Substitutions in an antibody Fv against Clostridium ribose 5-phosphate isomerase

The target is ribose 5-phosphate isomerase from Clostridium, possibly a single domain of it: MFIKNDYEKIIEAICAIKGIREEELVKILEDKNCRYLMFFLMKKYNCLDVNRLNEDFYIKNKRIVTYGIKKAEEKLLINRDFRAMYFKTQKIIEQMK

The starting Fv, numbered sequentially along each chain: VH: EVQLQQSGAELVRAGSSVKMSCKASGYTFTDYPINWVKQRPGQGLEWIGYIYPENGETKYNEKFKGKTTLTVDKSSSTAYMQLRSLTSEDSAVYFCARGNRGLAPYRFRYWGQGTTLTVSS VL: DIQMTQTTSSLSASLGDRVTISCRASQDIDKLLNWYQQKPDGTVKLLIYYTYILQSGVPSRFSGSGSGTDYSLTISNLEQEDIATYFCQQYYSYPWTFGGGTKLEIK

The two are predicted to dock like this:
Amino acid sequence: MFIKNDYEKIIEAICAIKGIREEELVKILEDKNCRYLMFFLMKKYNCLDVNRLNEDFYIKNKRIVTYGIKKAEEKLLINRDFRAMYFKTQKIIEQMK
Amino acid sequence: EVQLQQSGAELVRAGSSVKMSCKASGYTFTDYPINWVKQRPGQGLEWIGYIYPENGETKYNEKFKGKTTLTVDKSSSTAYMQLRSLTSEDSAVYFCARGNRGLAPYRFRYWGQGTTLTVSS
Amino acid sequence: DIQMTQTTSSLSASLGDRVTISCRASQDIDKLLNWYQQKPDGTVKLLIYYTYILQSGVPSRFSGSGSGTDYSLTISNLEQEDIATYFCQQYYSYPWTFGGGTKLEIK
């Protein structure tokens, strides 16, 4: 089994919640809330890597990342469903220890 | 920048073994899997398998599992492929190719120049 | 194993043409398909992953499309440097398999 860091654990956890196979990981981009959560958690776990995001997801513009983090922060305050997704994802990440 | 430099052409006798190399540079060797691909004239490309250098973990195409052994030397940033019990069917160009870290080993972004193997009877 | 078929083994086209290369899978592969270019000197590079996403550094005249079992690579405004053999690769399931290749020549 490949040893995974926090960047990879975050992506895997989001895939698990959305029923996305590891081979299908680019499908994360099709759901705005998954994108926002991914960027936010990468910032939270100090594993935000713009070069790797470009390589893995074709995200070239760091403004997209910073915008997504701000939207996630807003949604954590006001959106119950987004908060539920955040806590469920965080729990899965912690189980991957 | 990122480069995969493969060892030179090999001419070997049927029944013997050969070990070819793929030296990586321009990136952190242990972060990315190395895939191996066989190309026979007119046969297209066949995926042989990959190895993760960090822990030596491998995945093989079952067709090649008894034929090949993939290894790495982390200190020299070099991946190796050994082919055993060689036959004329093993004559081909062999490529190493770097996958993406952990999440997309199936994306062969960087390729070596290939090593030509000729098996004589 | 999933068989990938490129029924056209070679194509001839003129500079500036729009060329489409086809690839068919023996089963639904859910867009889990890459395209590679092999130049005449043998060098290989990744062009497209996940059916339509352009690898960084690849010219925008390359595009990909498809779903289910049928996929294609399109090259618009064909240039001399596009002389190459093009391979599709599925990664839906192990073993990962390639098409037989389509050799593109310029008249």
């Amino acid at each position: 089994m490949f040893i995974k860091n926090d960047y990879e654990k975050i992506i895997e956890a989001i895939c698990a919640i959305k029923g996305i196979r590891e081979e299908e990981l680019v499908k994360i981009l099709e759901d705005k809330n998954c994108r926002y959560l991914m960027f936010f958690l990468m910032k939270k776990y100090n594993c935000l890597d713009v070069n790797r995001l470009n390589e893995d997801f074709y995200i070239k513009n760091k403004r997209i990342v910073t915008y997504g983090i701000k939207k996630a922060e807003e949604k954590l305050l006001i959106n119950r469903d987004f908060r539920a997704m955040y806590f469920k994802t965080q729990k899965i990440i912690e189980q991957m220890k | 920048e990122v480069q995969l430099q493969q060892s030179g052409a090999e001419l070997v006798r049927a029944g013997s073994s050969v070990k070819m190399s793929c030296k990586a540079s321009g990136y952190t060797f242990t972060d990315y899997p190395i895939n191996w691909v066989k190309q026979r004239p007119g046969q297209g490309l066949e995926w042989i398998g990959y190895i993760y250098p960090e822990n030596g973990e491998t995945k093989y195409n079952e067709k090649f599992k008894g034929k090949t052994t993939l290894t790495v030397d982390k200190s020299s940033s070099t991946a190796y492929m050994q082919l055993r019990s060689l036959t004329s069917e093993d004559s081909a160009v062999y490529f190493c190719a770097r996958g993406n870290r952990g999440l997309a080993p199936y994306r062969f972004r960087y390729w070596g120049q290939g090593t030509t193997l000729t098996v004589s009877s | 194993d999933i068989q990938m078929t490129q029924t056209t083994s070679s194509l001839s086209a003129s500079l500036g043409d729009r060329v489409t290369i086809s690839c068919r899978a023996s089963q639904d592969i859910d867009k889990l398909l890459n395209w590679y270019q092999q130049k005449p000197d043998g060098t290989v590079k990744l062009l497209i992953y996940y059916t339509y996403i352009l690898q960084s550094g690849v010219p925008s005249r390359f595009s990909g499309s498809g779903s289910g079992t049928d996929y294609s690579l399109t090259i618009s405004n064909l240039e001399q440097e596009d002389i190459a053999t093009y391979f599709c690769q599925q990664y839906y399931s192990y073993p990962w398999t390639f098409g037989g290749g389509t050799k593109l020549e310029i008249k």

All structures and outcomes here are computed predictions that have not been verified by measurement.

Round 1 combined heavy-chain Y52L and light-chain L32F, which in silico should sharply lower affinity. Y52, in CDR-H2, had rested against target F2, and L32, in CDR-L1, against target E23 and E24. The variant had no reliable pose, so the cause stayed unclear.

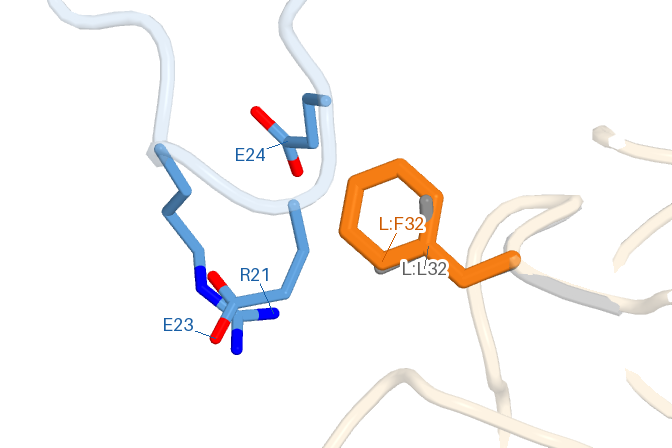
Light-chain L32F overlaid on the earlier pose near target R21, E23 and E24, with the old side chain gray, the new one orange and the target blue. Only one of the repeated predictions is pictured each time, with dashes for its possible hydrogen bonds; the description keeps to bonds found in a majority of the models.

Round 2 paired heavy-chain R107H with light-chain I53Y and, per the model, probably impaired recognition severely. R107, in CDR-H3, had hydrogen-bonded to the backbone of target E55 and D56, while I53, in CDR-L2, lay against target V26 and Y58. No dependable pose emerged, but histidine may have lacked the reach, or tyrosine the room.

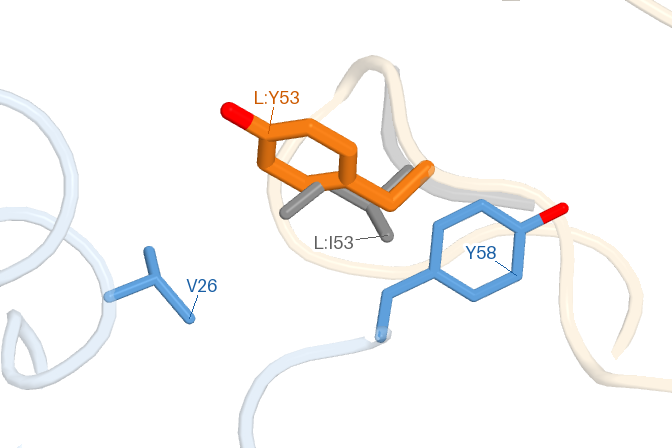
Light-chain I53Y overlaid on the earlier pose near target V26 and Y58.

With heavy-chain R101E and light-chain L32R in round 3, the binder likely ranked far below the working design. R101 had contacted target R52 despite their like charges, and L32 had faced acidic residues. Both substitutions looked complementary on paper, yet the model could not place the variant.

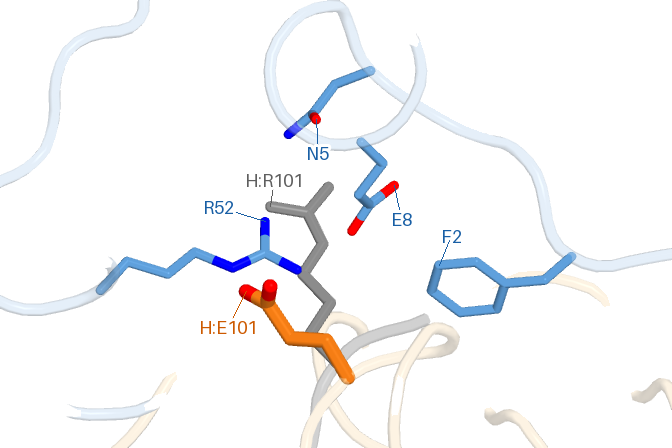
Heavy-chain R101E overlaid on the earlier pose near target F2, E8 and R52.

Round 4 tried heavy-chain N55Q alone, with predicted affinity about unchanged. The asparagine had hydrogen-bonded to the backbone of target M1, whereas the longer glutamine only grazed M1 and I3. That bond seemed dispensable, but the working design was kept.

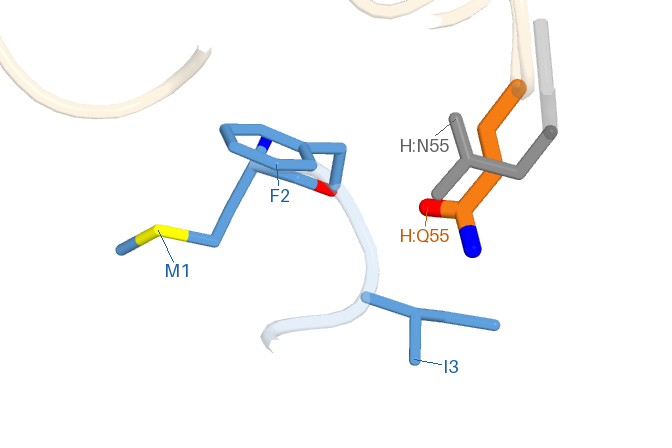
Heavy-chain N55Q near target M1, F2 and I3.

In round 5, heavy-chain N100F and Y106D probably weakened recognition greatly in the model. N100 had hydrogen-bonded to target D56, and Y106 to the backbone of target E23. The pose was uncertain, though phenylalanine cannot replace that bond and aspartate would bring negative charge to an acidic loop.

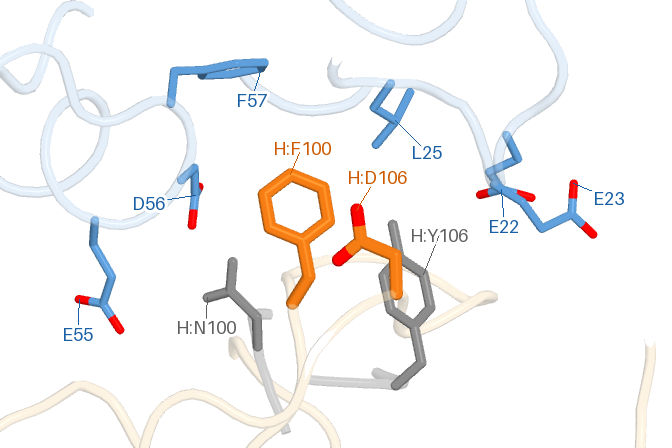
Heavy-chain N100F and Y106D near target E22, E23, E55 and D56.

Round 6 introduced heavy-chain N55R and light-chain S56R, likely placing the binder below the working design. They replaced the bond to target M1 and a glancing contact with target N54 and Y58. Without a trustworthy pose, neither arginine could be singled out.

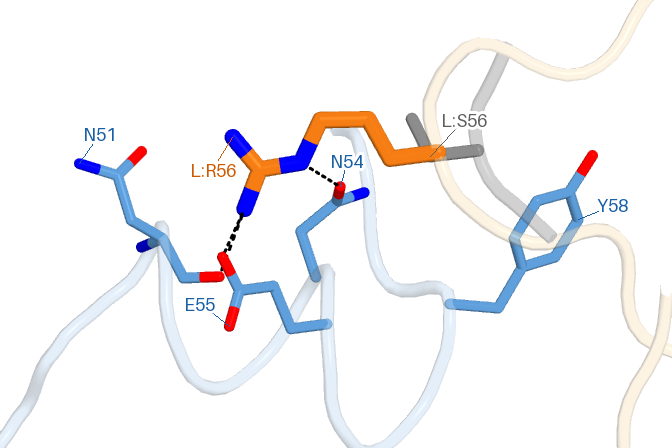
Light-chain S56R near target N54, E55 and Y58.

Round 7's heavy-chain Y106R and light-chain Y49I should, in silico, leave affinity about the same. The arginine lay against target E23 and L25 without tyrosine's backbone bond, and the framework isoleucine lost Y49's contact with target V26. Heavy-chain R107 gained a salt bridge to target D56, perhaps offsetting the losses. Neither substitution was kept.

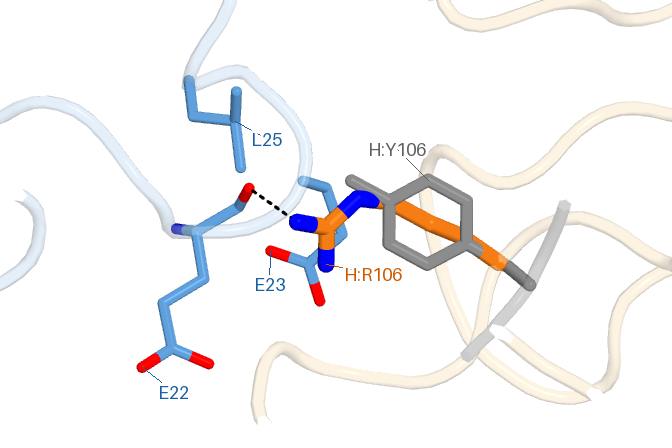
Heavy-chain Y106R near target E22, E23 and L25.

Heavy-chain Y52N and L103S, in round 8, were predicted to impair recognition. Y52 had covered target F2, and L103 had nestled among target Y7, E8, I11 and L25. No clear pose formed, but smaller polar residues would plausibly leave these largely hydrophobic surfaces uncovered.

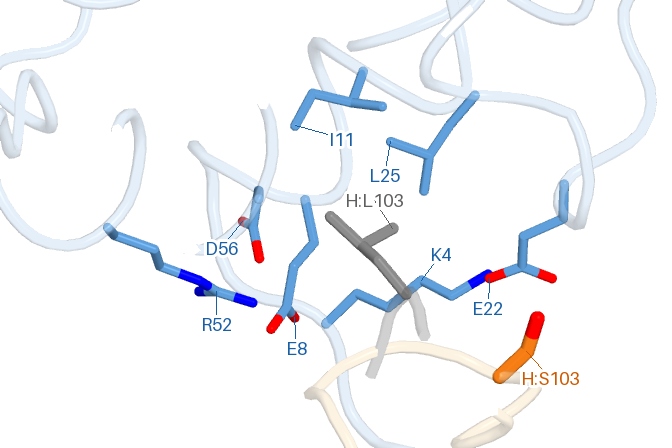
Heavy-chain L103S overlaid on the earlier pose near target E8, I11 and L25.

With heavy-chain N55Q and R101F in round 9, the binder likely ranked above the working design. Where the arginine had sat beside target R52, the phenylalanine packed against target Y7, I11, L25 and D56. Heavy-chain Q55 met target I3, and heavy-chain G102 gained a backbone hydrogen bond to target E8. Since N55Q alone had been neutral, the gain probably came from trading charge repulsion for hydrophobic burial at 101. Both substitutions entered the working design.

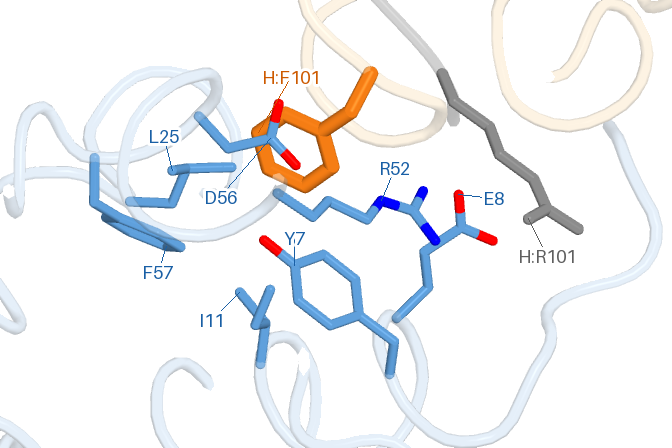
Heavy-chain R101F near target Y7, I11, L25, R52 and D56.

Round 10 combined heavy-chain Y52F and light-chain L32T, which should lower computed affinity. The threonine still touched target E23, but the phenylalanine lost steady contact with target F2. Tyrosine's hydroxyl may help position the ring, although L32T could share the blame.

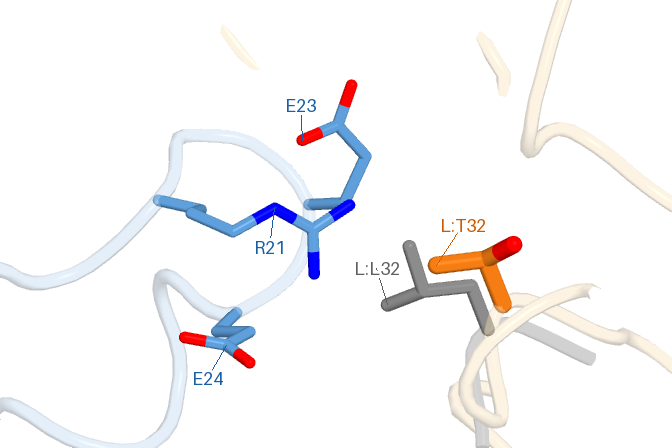
Light-chain L32T near target R21, E23 and E24.

In round 11, heavy-chain G102S and light-chain L32I probably damaged recognition badly, per the model. G102 had bonded to target E8, and L32 had contacted target E23. The variant could not be placed reliably; the loop may need glycine's flexibility, or isoleucine's branching may fit poorly.

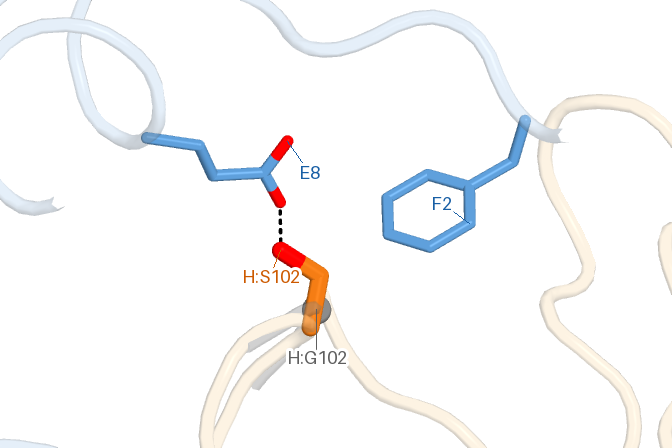
Heavy-chain G102S near target F2 and E8.

Round 12 brought heavy-chain E57D and light-chain D30S, likely ranking below the working design. The shorter acid kept its bond to the backbone of target M1 but lost the one to F2. The serine gave up a salt bridge that D30 had by then formed with target R21, and only brushed target E24. Either loss could have contributed.

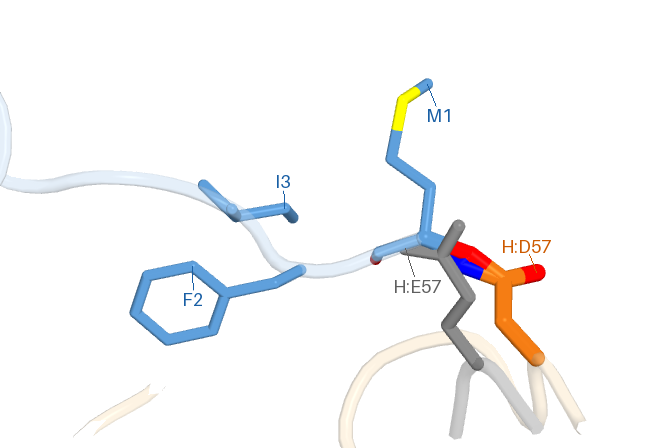
Heavy-chain E57D near target M1, F2 and I3.

Round 13 tested light-chain L54W, which in silico should raise affinity substantially. This CDR-L2 leucine had made no lasting target contact, whereas the tryptophan reached target Y58. Light-chain Y49 and Q55 gained hydrogen bonds to target D56 and E55, respectively, while heavy-chain R98 lost its salt bridge to target E55. The large ring probably added aromatic packing and helped seat its neighbors. L54W joined the working design.

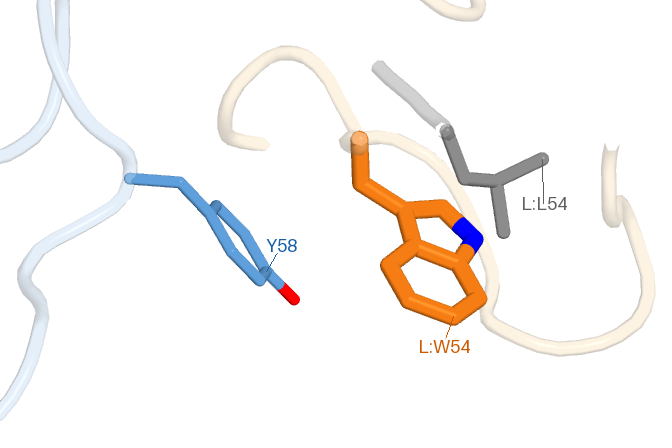
Light-chain L54W beside target Y58.

Heavy-chain G102P, in round 14, was predicted to impair recognition. Proline touched target F2 and E8, but it has no backbone NH, and glycine's hydrogen bond to E8 disappeared. Heavy-chain N100 also lost its bond to target D56, suggesting a distorted loop.

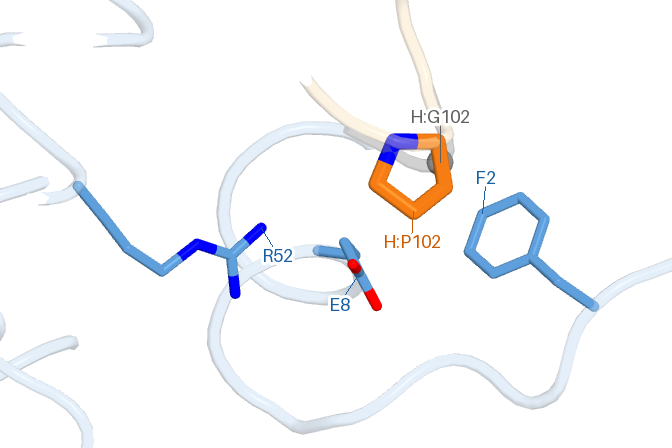
Heavy-chain G102P near target F2, E8 and R52.

With heavy-chain Y52N alone in round 15, the binder likely fell far below the working design. No reliable pose remained, but this isolated the position and suggested that tyrosine's packing against target F2 mattered.

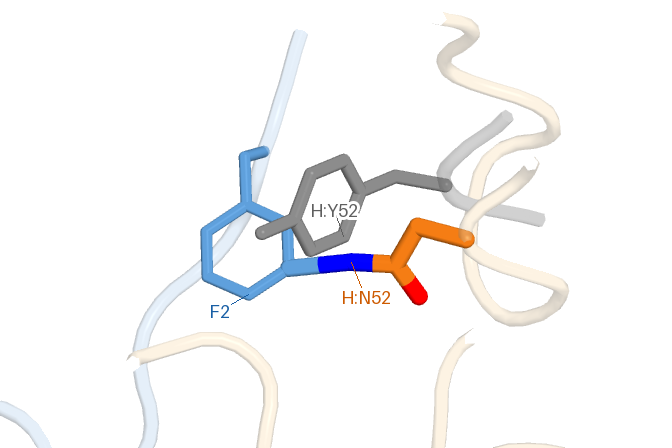
Heavy-chain Y52N near target F2.

Round 16 tried heavy-chain E57D alone, with little change in computed affinity. The aspartate still lay against target M1 and bonded to its backbone instead of F2's. This hinted that D30S had been the costlier substitution in round 12, though the background had since changed. The working design kept its glutamate.

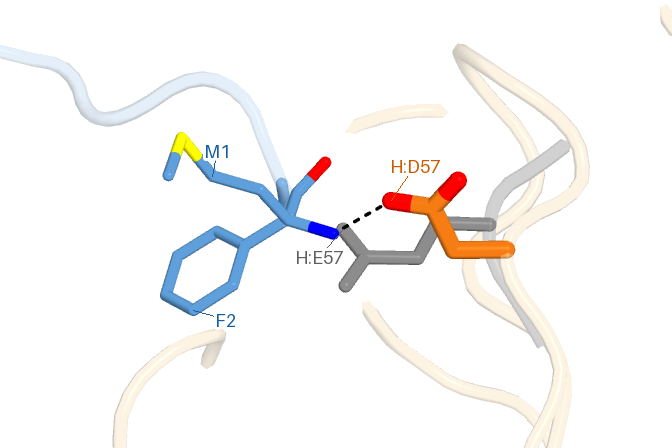
Heavy-chain E57D near target M1 and F2.

Round 17 paired light-chain D30F and Y92E and, per the model, probably enhanced recognition. The phenylalanine made no steady target contact but removed a negative charge near target E24. The CDR-L3 glutamate kept tyrosine's backbone bond to target R21 and added a salt bridge to it. Either could explain the gain, and both were carried forward.

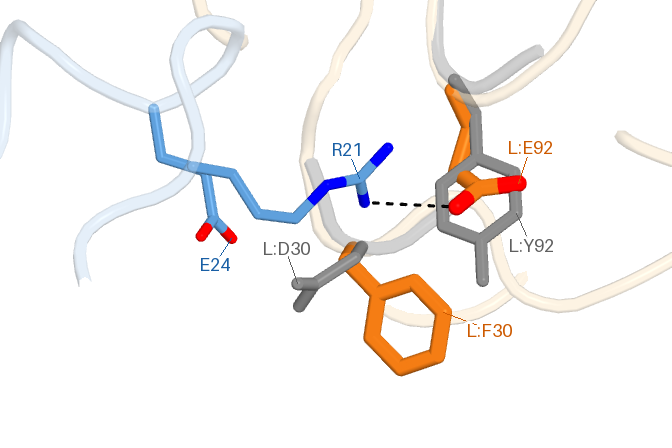
Light-chain Y92E and D30F near target R21 and E24.

The best design carried heavy-chain N55Q and R101F with light-chain D30F, L54W and Y92E, and was predicted to bind far better than the start: VH: EVQLQQSGAELVRAGSSVKMSCKASGYTFTDYPINWVKQRPGQGLEWIGYIYPEQGETKYNEKFKGKTTLTVDKSSSTAYMQLRSLTSEDSAVYFCARGNFGLAPYRFRYWGQGTTLTVSS VL: DIQMTQTTSSLSASLGDRVTISCRASQDIFKLLNWYQQKPDGTVKLLIYYTYIWQSGVPSRFSGSGSGTDYSLTISNLEQEDIATYFCQQYESYPWTFGGGTKLEIK

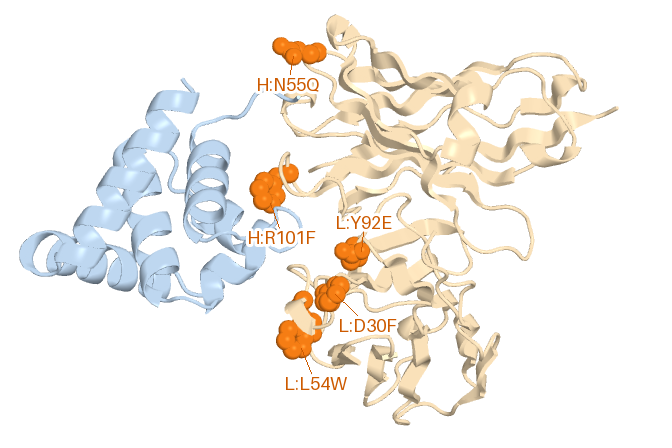
The final complex, with the target pale blue, the binder pale orange and the substituted side chains as orange spheres.

The predictions favored covering the target's Y7, I11 and L25 patch with hydrophobic side chains, phenylalanine at heavy-chain 101 and leucine at 103, with glycine between them bonding to target E8. They also favored tyrosine at heavy-chain 52 against target F2, and tryptophan at light-chain 54 against target Y58, beside light-chain I53. Target E55 and D56 suited polar partners such as heavy-chain N100 and R107 and light-chain Q55. Around target R21 and E24, the preferred pairing was an acid at light-chain 92 with an uncharged residue at 30.

Heavy-chain 55, 57 and 106 tolerated some changes in the model. The predictions argued against asparagine at heavy-chain 52, proline at 102 and, by inference, a positive charge at 101 beside target R52. Every variant replacing light-chain L32 also fared worse, though that position was never changed alone.